Editing a helical minibinder against a Crp/Fnr family regulator

The starting design is an 83-residue, three-helix minibinder that lays its first and third helices against a Crp/Fnr family transcriptional regulator from Pseudomonadota.

Target: MISFDKLMFVNNELIKPETFEGYPVGGAMLMNHRKSQESGGDKDFAVDLPRRVFRRIKRHAPLPSGQPSKEELTKKLQRFDLFSKLPARVLAELVSAAKVQAFRAGEYIWHHNEADRRVLFIEQGFVKAARRNREGVSRTYGLYGPGDSMGIFAIWAGMKYPTDAVAMNDGMTGIFIDTDAMLKFAEKYPRLAGPLRIEIGHFTEAFIRKIEIVSAGTVPQRLAVLMTMLIDRYGVDKKGSKARLPITLTLEQISEIVGVRLETVARILSGWKKDGWLTIDANGCHFTRLDKVRELLPD

Starting design: GKARRELAKYYRIQAVRTFKKILLVYLDTGDEEKIKRLKRKVEKYLEELEKVVSPENYDLYELLKMVAEGYIGNIEETLRRRR

Predicted starting complex, target first:
């Protein structure tokens, strides 16, 4: 097992609320687009909030209170593009069929070909879409983070899940809505057609992102494509050639995404660290030379 | 080599984009004739992709094919039932 894993993944601690702060202190947030500071007690999900701090320790242990109130769930759902322009009264009908659930790293959210259909809206943490090939080797086909949804077209097209969904970190948290409830809601509210077109785009873009990575060429090029995509989608504290990735990936996870041997990934990333392109601490992976990473991108 | 990778990339992207059009047509109108025409394009892109896909990326080809064929088949069955 190689050292990059260890550096990134003293990881339960990098993800703890103060450290992860998927809403980095100072105003940059994974899901918000404002620079104002955090809110207290995690109540302001739809606004500029560094306050929702992701605690690593016992993330899978239930909080004493259970499910959020219906008002809190409505606010959480409104953070997602699919629902952001819907009146709260309309969303209240859907909220009755929604449940929040947290997961440990490596825990299956669903398996491919499962008949139990749910739509997942990711609130915190990351999920991989993965599948074992005929040789039993795990391959990652999609990465999903806060603000993303999964499973919506399996429902709509009547298909079983094409891939496994696996939590990538402790405390991955999502809002689940039953398939039948979602379909009935969509039938009642035809104004969802526009937002559903956007979701079709997001669903198919996951395949395009995977295609770009595996088509990039050399391993340094594949890693550059992956890291710039992650920074573009989930990066915080972005300033020039600097940014922070608030999630850490293990070398095994990176190897599964870029489709190359773990040892090769390790060697290249160790070189980037030695060359001062990135550092790793309790607050995540800090890129300081994204210009160098971008120079590796395929033409 | 590089030429083979670029050709495989092209066919993969075209297959995904054409599949996206099928989903949009289904959402907007359910026009069966347009969906059949687009389905033939997806099938052609996947046939060409198979000829050039490298062994290490065959898993992605299989997944794309399975997803496209499964979703399109279910869409066609759903539209058939509505008639």
């Amino acid at each position: 097992m190689i050292s990059f894993d260890k550096l990134m993944f003293v990881n339960n601690e990098l993800i703890k609320p103060e450290t992860f702060e998927g809403y980095p202190v100072g105003g940059a947030m994974l899901m918000n687009h404002r620079k104002s500071q955090e809110s207290g007690g995690d109540k302001d999900f739809a606004v500029d909030l560094p306050r929702r701090v992701f605690r690593r320790i016992k993330r899978h242990a239930p909080l004493p209170s259970g499910q959020p109130s219906k008002e809190e769930l409505t606010k959480k759902l409104q953070r997602f593009d699919l629902f952001s322009k819907l009146p709260a009264r309309v969303l209240a009908e859907l909220v009755s069929a929604a449940k929040v659930q947290a997961f440990r790293a490596g825990e299956y959210i669903w398996h491919h070909n499962e008949a139990d259909r749910r739509v997942l809206f990711i609130e915190q943490g990351f999920v991989k879409a993965a599948r074992r090939n005929r040789e039993g080797v795990s391959r990652t086909y999609g990465l999903y983070g806060p603000g993303d949804s999964m499973g919506i077209f399996a429902i709509w097209a009547g298909m079983k899940y094409p891939t496994d969904a696996v939590a990538m970190n402790d405390g991955m948290t999502g809002i689940f809505i039953d398939t039948d409830a979602m379909l009935k809601f969509a039938e009642k509210y035809p104004r969802l057609a526009g937002p559903l077109r956007i979701e079709i785009g997001h669903f198919t873009e996951a395949f395009i992102r995977k295609i770009e990575i595996v088509s990039a060429g050399t391993v340094p090029q594949r890693l550059a494509v992956l890291m710039t995509m992650l920074i573009d989608r989930y990066g915080v504290d972005k300033k020039g050639s600097k940014a922070r990735l608030p999630i850490t990936l293990t070398l095994e996870q990176i190897s599964e995404i870029v489709g190359v041997r773990l040892e090769t990934v390790a060697r290249i990333l160790s070189g980037w660290k030695k060359d001062g392109w990135l550092t790793i601490d309790a607050n995540g992976c800090h890129f300081t030379r994204l210009d160098k990473v971008r120079e590796l991108l395929p033409d | 080599g590089k030429a083979r990778r670029e050709l495989a990339k092209y066919y993969r992207i075209q297959a995904v984009r054409t599949f996206k059009k099928i989903l949009l047509v289904y959402l907007d109108t359910g026009d069966e004739e347009k969906i059949k025409r687009l389905k033939r394009k997806v099938e052609k892109y996947l046939e060409e992709l198979e000829k050039v896909v490298s062994p290490e990326n065959y898993d992605l080809y299989e997944l794309l094919k399975m997803v496209a064929e499964g979703y399109i088949g279910n869409i066609e069955e759903t539209l058939r039932r509505r008639r």

Helix 1 follows a long, largely hydrophobic stretch of the target, including Ile200, Phe203, Phe207 and Ile211, with salt bridges to target Arg197 and Glu212 at either end. Helix 3 covers the neighbouring target surface around Tyr141 and Pro162. All structures and effects of edits come from computer prediction, not measurement. Each design is made from the best so far, the parent sequence. Edited residues belong to the binder, and their contact partners to the target.

The first design makes two edits in helix 1, Phe19Tyr and Leu24Met. Phe19 rests on Phe203, and Leu24 on Arg197 and Ile200. The pair is predicted to be very damaging. No reliable pose emerges, so the cost of burying a hydroxyl is only a possible explanation.

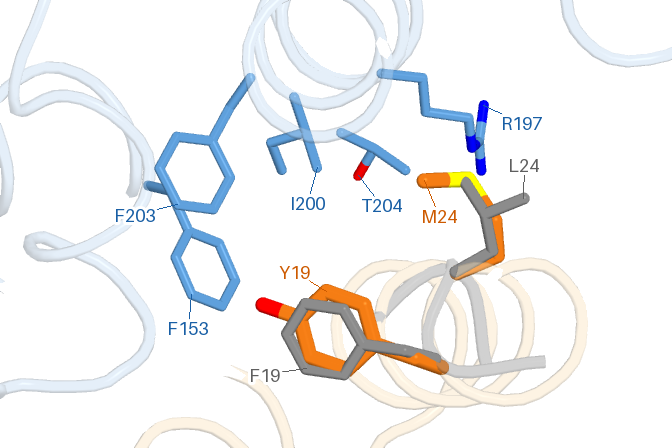
Phe19Tyr and Leu24Met near Arg197, Ile200 and Phe203, with old side chains gray, new ones orange and target residues blue. In every panel, a dashed line is a polar contact in that particular model; the text goes by what most predictions agree on, which may be fewer bonds.

Leu27Glu replaces a helix 1 leucine touching Trp156, Leu196, Arg197 and Ile200, while Leu63Glu replaces one in helix 3 touching Tyr141, Pro162 and Thr163. Computed binding goes down steeply. The binder cannot be placed with confidence, probably because these mostly nonpolar patches offer little to replace the water around a carboxylate.

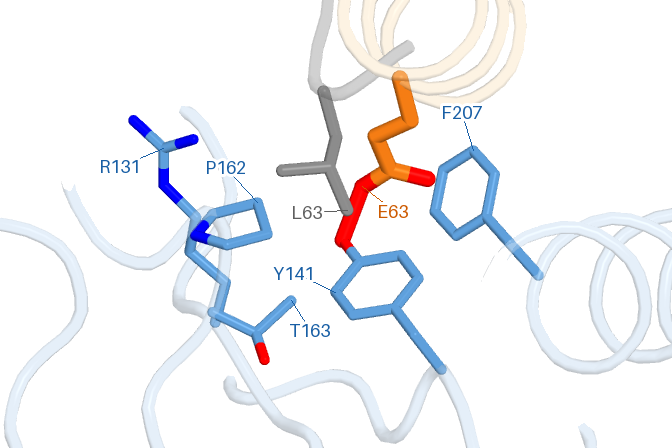
Leu63Glu beside target Tyr141, Pro162 and Thr163.

Leu63Phe changes that same helix 3 leucine, together with Glu62Asp, where the glutamate grazes Arg134. This is predicted to boost binding greatly, and the design becomes the parent sequence. Asp62 forms a salt bridge with Arg134, and Phe63 reaches Phe207 while keeping Tyr141 and Thr163. A ring spanning two target aromatics plausibly fills the space better, though the edits are not separated here.

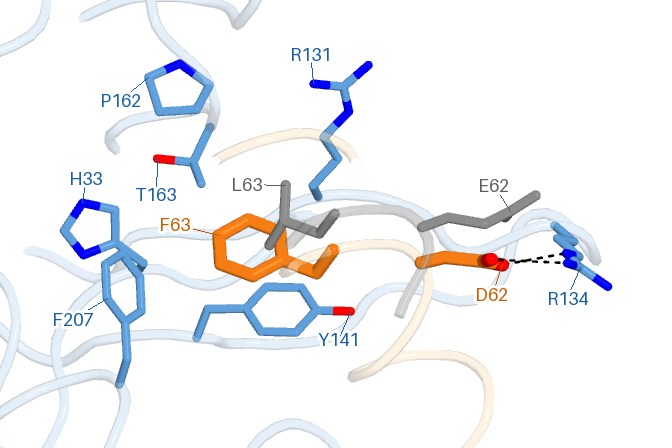
Leu63Phe and Glu62Asp with target Arg134, Tyr141 and Phe207.

Next come Leu27Phe and Ala68Phe. Leu27 now lies on Leu196, Arg197 and Ile200, while Ala68 in helix 3 has no lasting contact. The combination is expected to help, and both edits are kept. Phe27 adds Trp156 and Ala193, although binder Tyr26 lets go of Trp156. The ring may cover this patch more fully, but Phe68, still without a steady partner, could contribute indirectly.

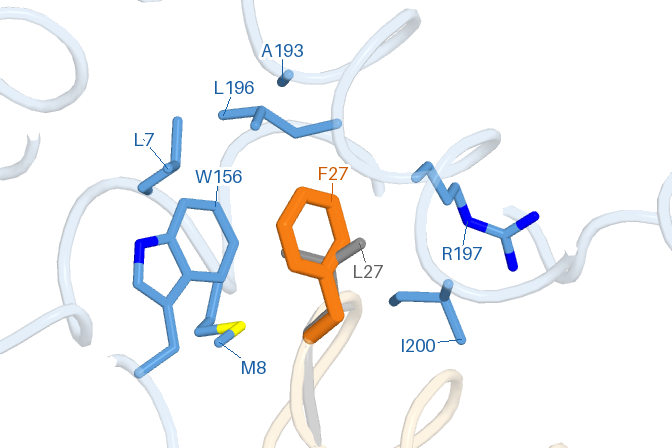
Leu27Phe near target Trp156, Ala193 and Leu196, with the old binder laid onto the new pose.

Val16Phe enlarges a helix 1 residue seated on Phe207 and Ile208, and Phe63Pro removes the ring between Tyr141 and Phe207. The result is predicted to be severely harmful, with no trustworthy pose. Proline probably disrupts helix 3, and phenylalanine may be too large for the valine's place.

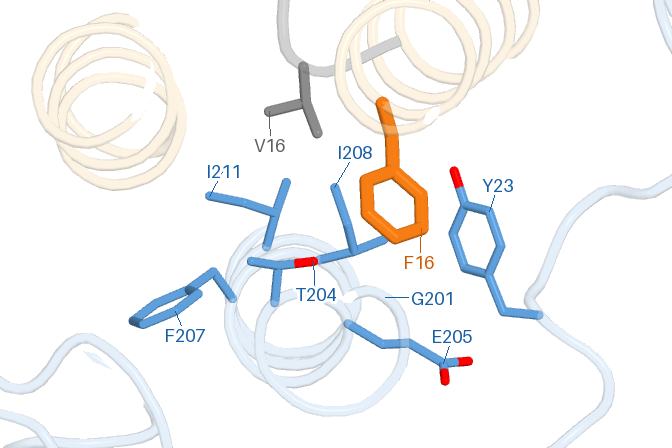
Val16Phe facing target Thr204, Phe207 and Ile208.

Arg12His alters a helix 1 residue that touches Ile211 and hydrogen-bonds to Ser215. It comes with Glu47Lys in helix 2, off the interface. Computed binding goes up, and both edits join the parent sequence. His12 keeps only Ile211, the binder shifts, and its Asn57 meets Val214. These contacts do not readily explain the gain.

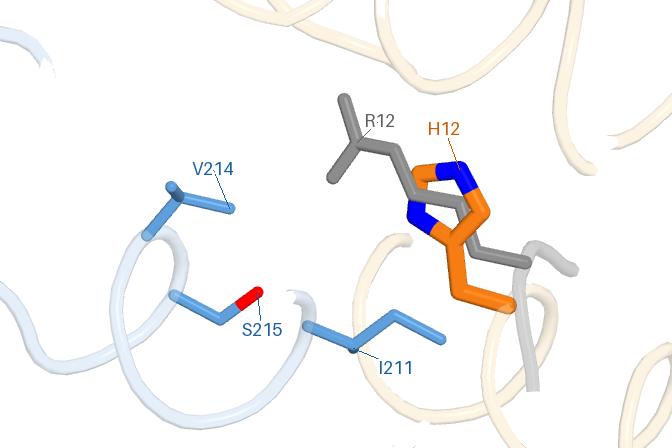
Arg12His beside target Ile211, Val214 and Ser215.

Phe63Ser and Arg82Glu both fall in helix 3, where Phe63 now contacts Tyr141, Pro162, Thr163 and Phe207, and Arg82 leans on Phe9. They are predicted to diminish binding sharply. In a shifted pose, Ser63 retains only Tyr141, with a hydrogen bond, and Glu82 loses Phe9. One polar bond seems a poor exchange for so much packing.

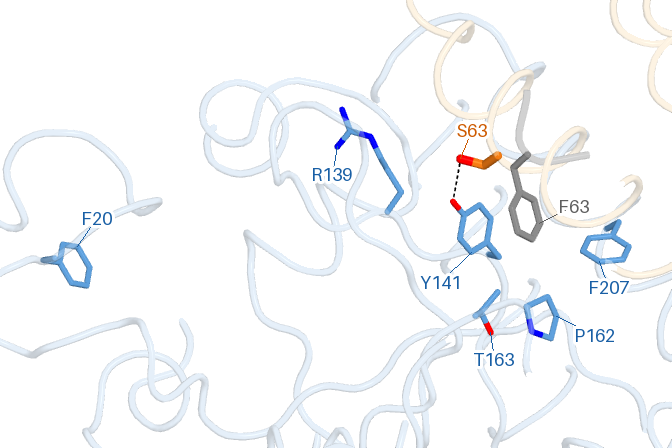
Phe63Ser among target Tyr141, Pro162, Thr163 and Phe207.

Leu23Ala trims a helix 1 side chain lying against Phe153, Ile200 and Phe203. Asp59Arg changes a helix 3 residue that hydrogen-bonds to Asn133 and Tyr141 and pairs with Arg139. Together they are expected to hurt. The pose moves, Ala23 keeps only Phe153, and Arg59 finds Glu135 but sits near the positive Arg139. Lost packing and charge repulsion may both contribute.

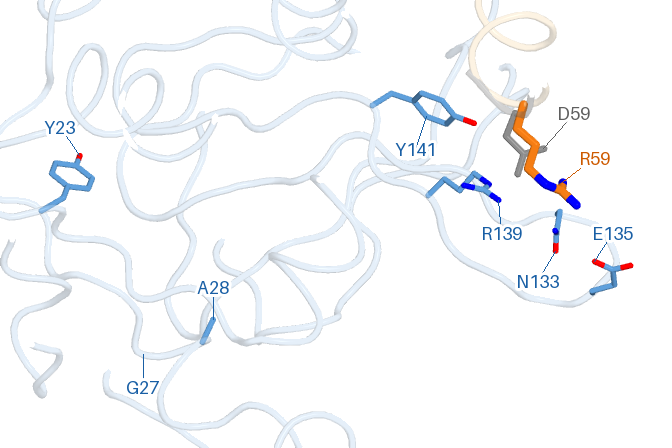
Asp59Arg with target Asn133, Glu135 and Arg139.

Leu23Ile revisits that leucine, alongside Glu56Lys at a loop position that skims Arg222. The edits are predicted to be harmless, and the parent sequence stays. Ile23 holds both phenylalanines but loses Ile200, Lys56 lies near the like charge of Arg222, and binder Lys9 loses its salt bridge. Isoleucine presumably preserves enough hydrophobic bulk.

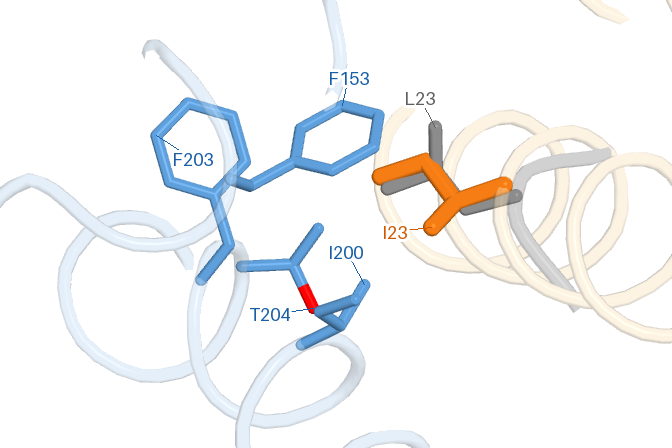
Leu23Ile against target Phe153, Ile200 and Phe203.

In the design with Lys2Arg and Asp62Gly, the old lysine near the start of helix 1 brushes Asp299, and Asp62 no longer has a steady partner. Computed binding is essentially unchanged, so neither edit is kept. Arg2 gains a salt bridge to Asp299, perhaps too exposed to matter, and Gly62 makes no lasting contact.

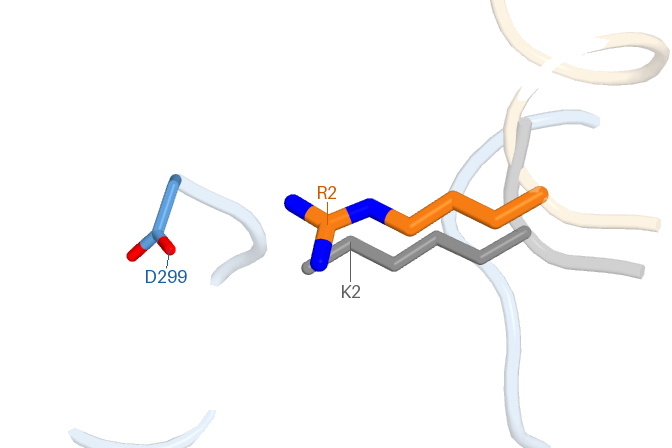
Lys2Arg next to target Asp299.

Leu24Met returns over Arg197 and Ile200, now with Gly70Ala in helix 3, at the edge of Met159. Both are predicted to be tolerated, without displacing the parent sequence. The new residues keep the same partners. This points to Phe19Tyr as the likelier problem in the first design, although the background differs.

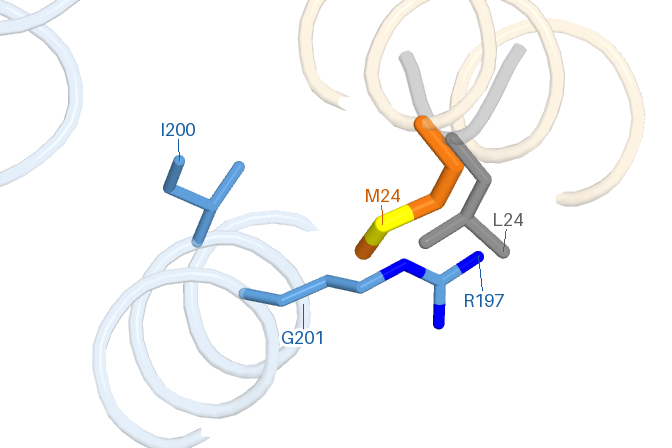
Leu24Met over target Arg197, Ile200 and Gly201.

Lys9Phe replaces the helix 1 lysine that pairs with Glu212 and touches Ser215, while Phe63Leu restores leucine at the site spanning Tyr141 and Phe207. Computed binding goes down. The binder shifts, and Phe9 lies on Ile211, Glu212 and Ser215 without the salt bridge, while Leu63 misses Pro162 and Phe207. Either loss could be responsible.

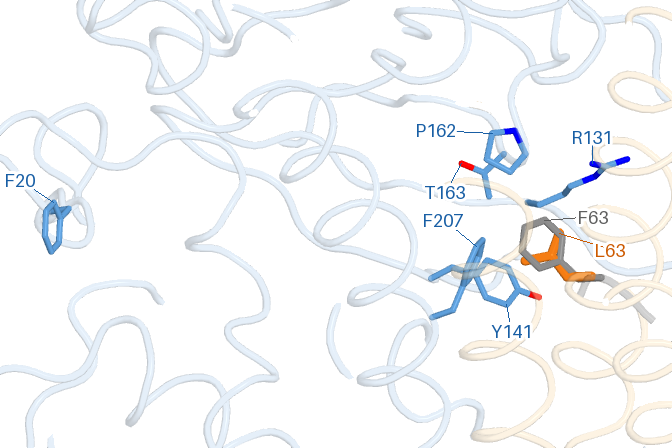
Phe63Leu near target Tyr141, Pro162 and Phe207.

Phe19His changes the ring resting on Phe203 and Thr204, and Asp28Glu lengthens the helix 1 acid paired with Arg197. This design is predicted to be damaging. Glu28 preserves the salt bridge, though not the packing, whereas His19 has no stable contact. As with tyrosine, a more polar ring seems ill suited to position 19.

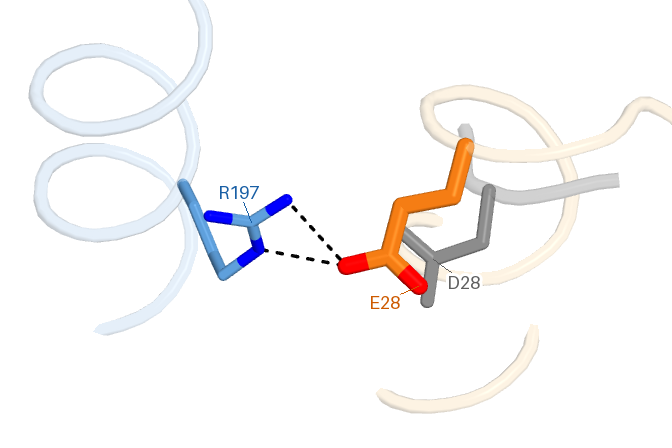
Asp28Glu beside target Arg197.

Phe27His alters the ring now touching Leu7, Ala193, Leu196, Arg197 and Ile200, and Asp62Glu reverts an aspartate with no steady partner. Predicted binding holds level, and the parent sequence is retained. In an adjusted pose, His27 keeps Arg197 and Ile200 and hydrogen-bonds to the Ala193 backbone, while Glu62 pairs with Arg134. These polar contacts may offset the reduced packing.

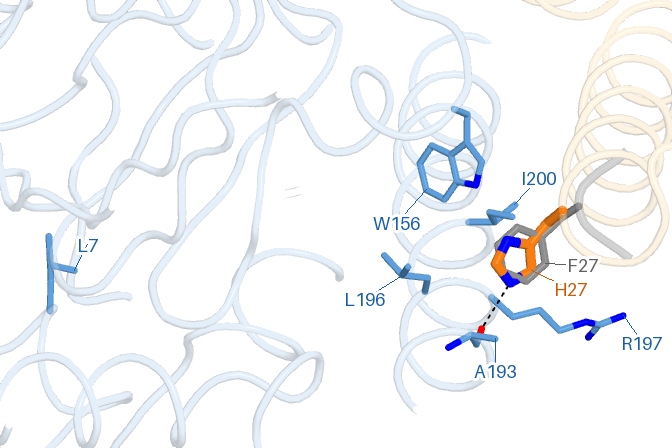
Phe27His with target Ala193, Arg197 and Ile200.

Phe27Trp enlarges the same ring, and Asn57Gln extends the loop residue on Val214. The pair is predicted to be tolerated but is not carried forward. As the binder resettles, Trp27 exchanges Leu7 for Trp156, and Gln57 only grazes Val214 and Ser215. The patch around binder position 27 apparently accommodates rings of several sizes.

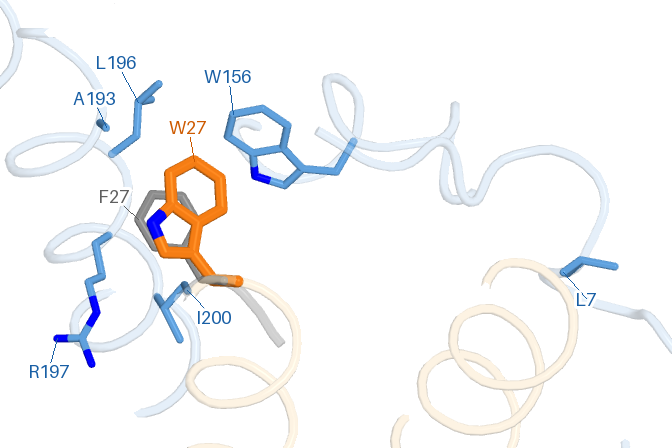
Phe27Trp among target Leu7, Trp156 and Leu196.

Met66Ala shortens a helix 3 residue lying on Arg131, and Arg81Met changes one farther along that has no regular contact. Computed binding hardly moves, and neither edit is adopted. Neither new residue engages the target steadily, suggesting that the Arg131 contact is dispensable.

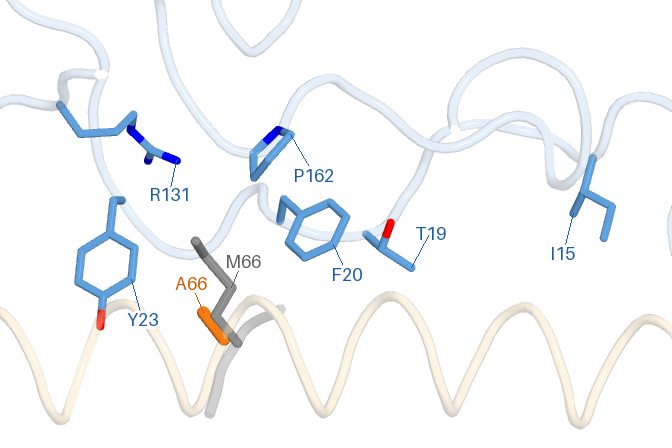
Met66Ala near target Arg131 and Pro162.

The best design overall carries Arg12His, Leu27Phe, Glu47Lys, Glu62Asp, Leu63Phe and Ala68Phe. Its interface is confidently modelled, and its predicted binding is far better than that of the start.

Final design: GKARRELAKYYHIQAVRTFKKILLVYFDTGDEEKIKRLKRKVEKYLKELEKVVSPENYDLYDFLKMVFEGYIGNIEETLRRRR

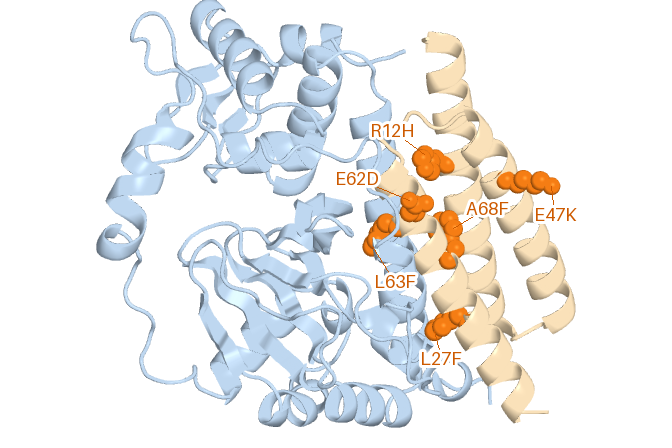
The final complex, with the target pale blue, the binder pale orange and side chains that differ from the start as orange spheres.

The predictions favor a hydrophobic helix 1 face along the target from Ile200 to Ile211, with binder Val16, Phe19, leucine or isoleucine at 23, leucine or methionine at 24, and a ring at 27, where phenylalanine, histidine and tryptophan fare alike. On helix 3 they favor Phe63 bridging target Tyr141 and Phe207, since every design replacing it fares worse. Around this core, the best design keeps binder Lys9, Asp28 and Asp59 opposite target Glu212, Arg197 and Arg139, while positions 2, 62 and 66 appear permissive.

Because the edits come in pairs, individual preferences remain inferences. The predictions argue against polar residues or proline at 63 and polar rings at 19, and less directly against bulk at 16, alanine at 23, an acid at 27 and a positive charge at 59.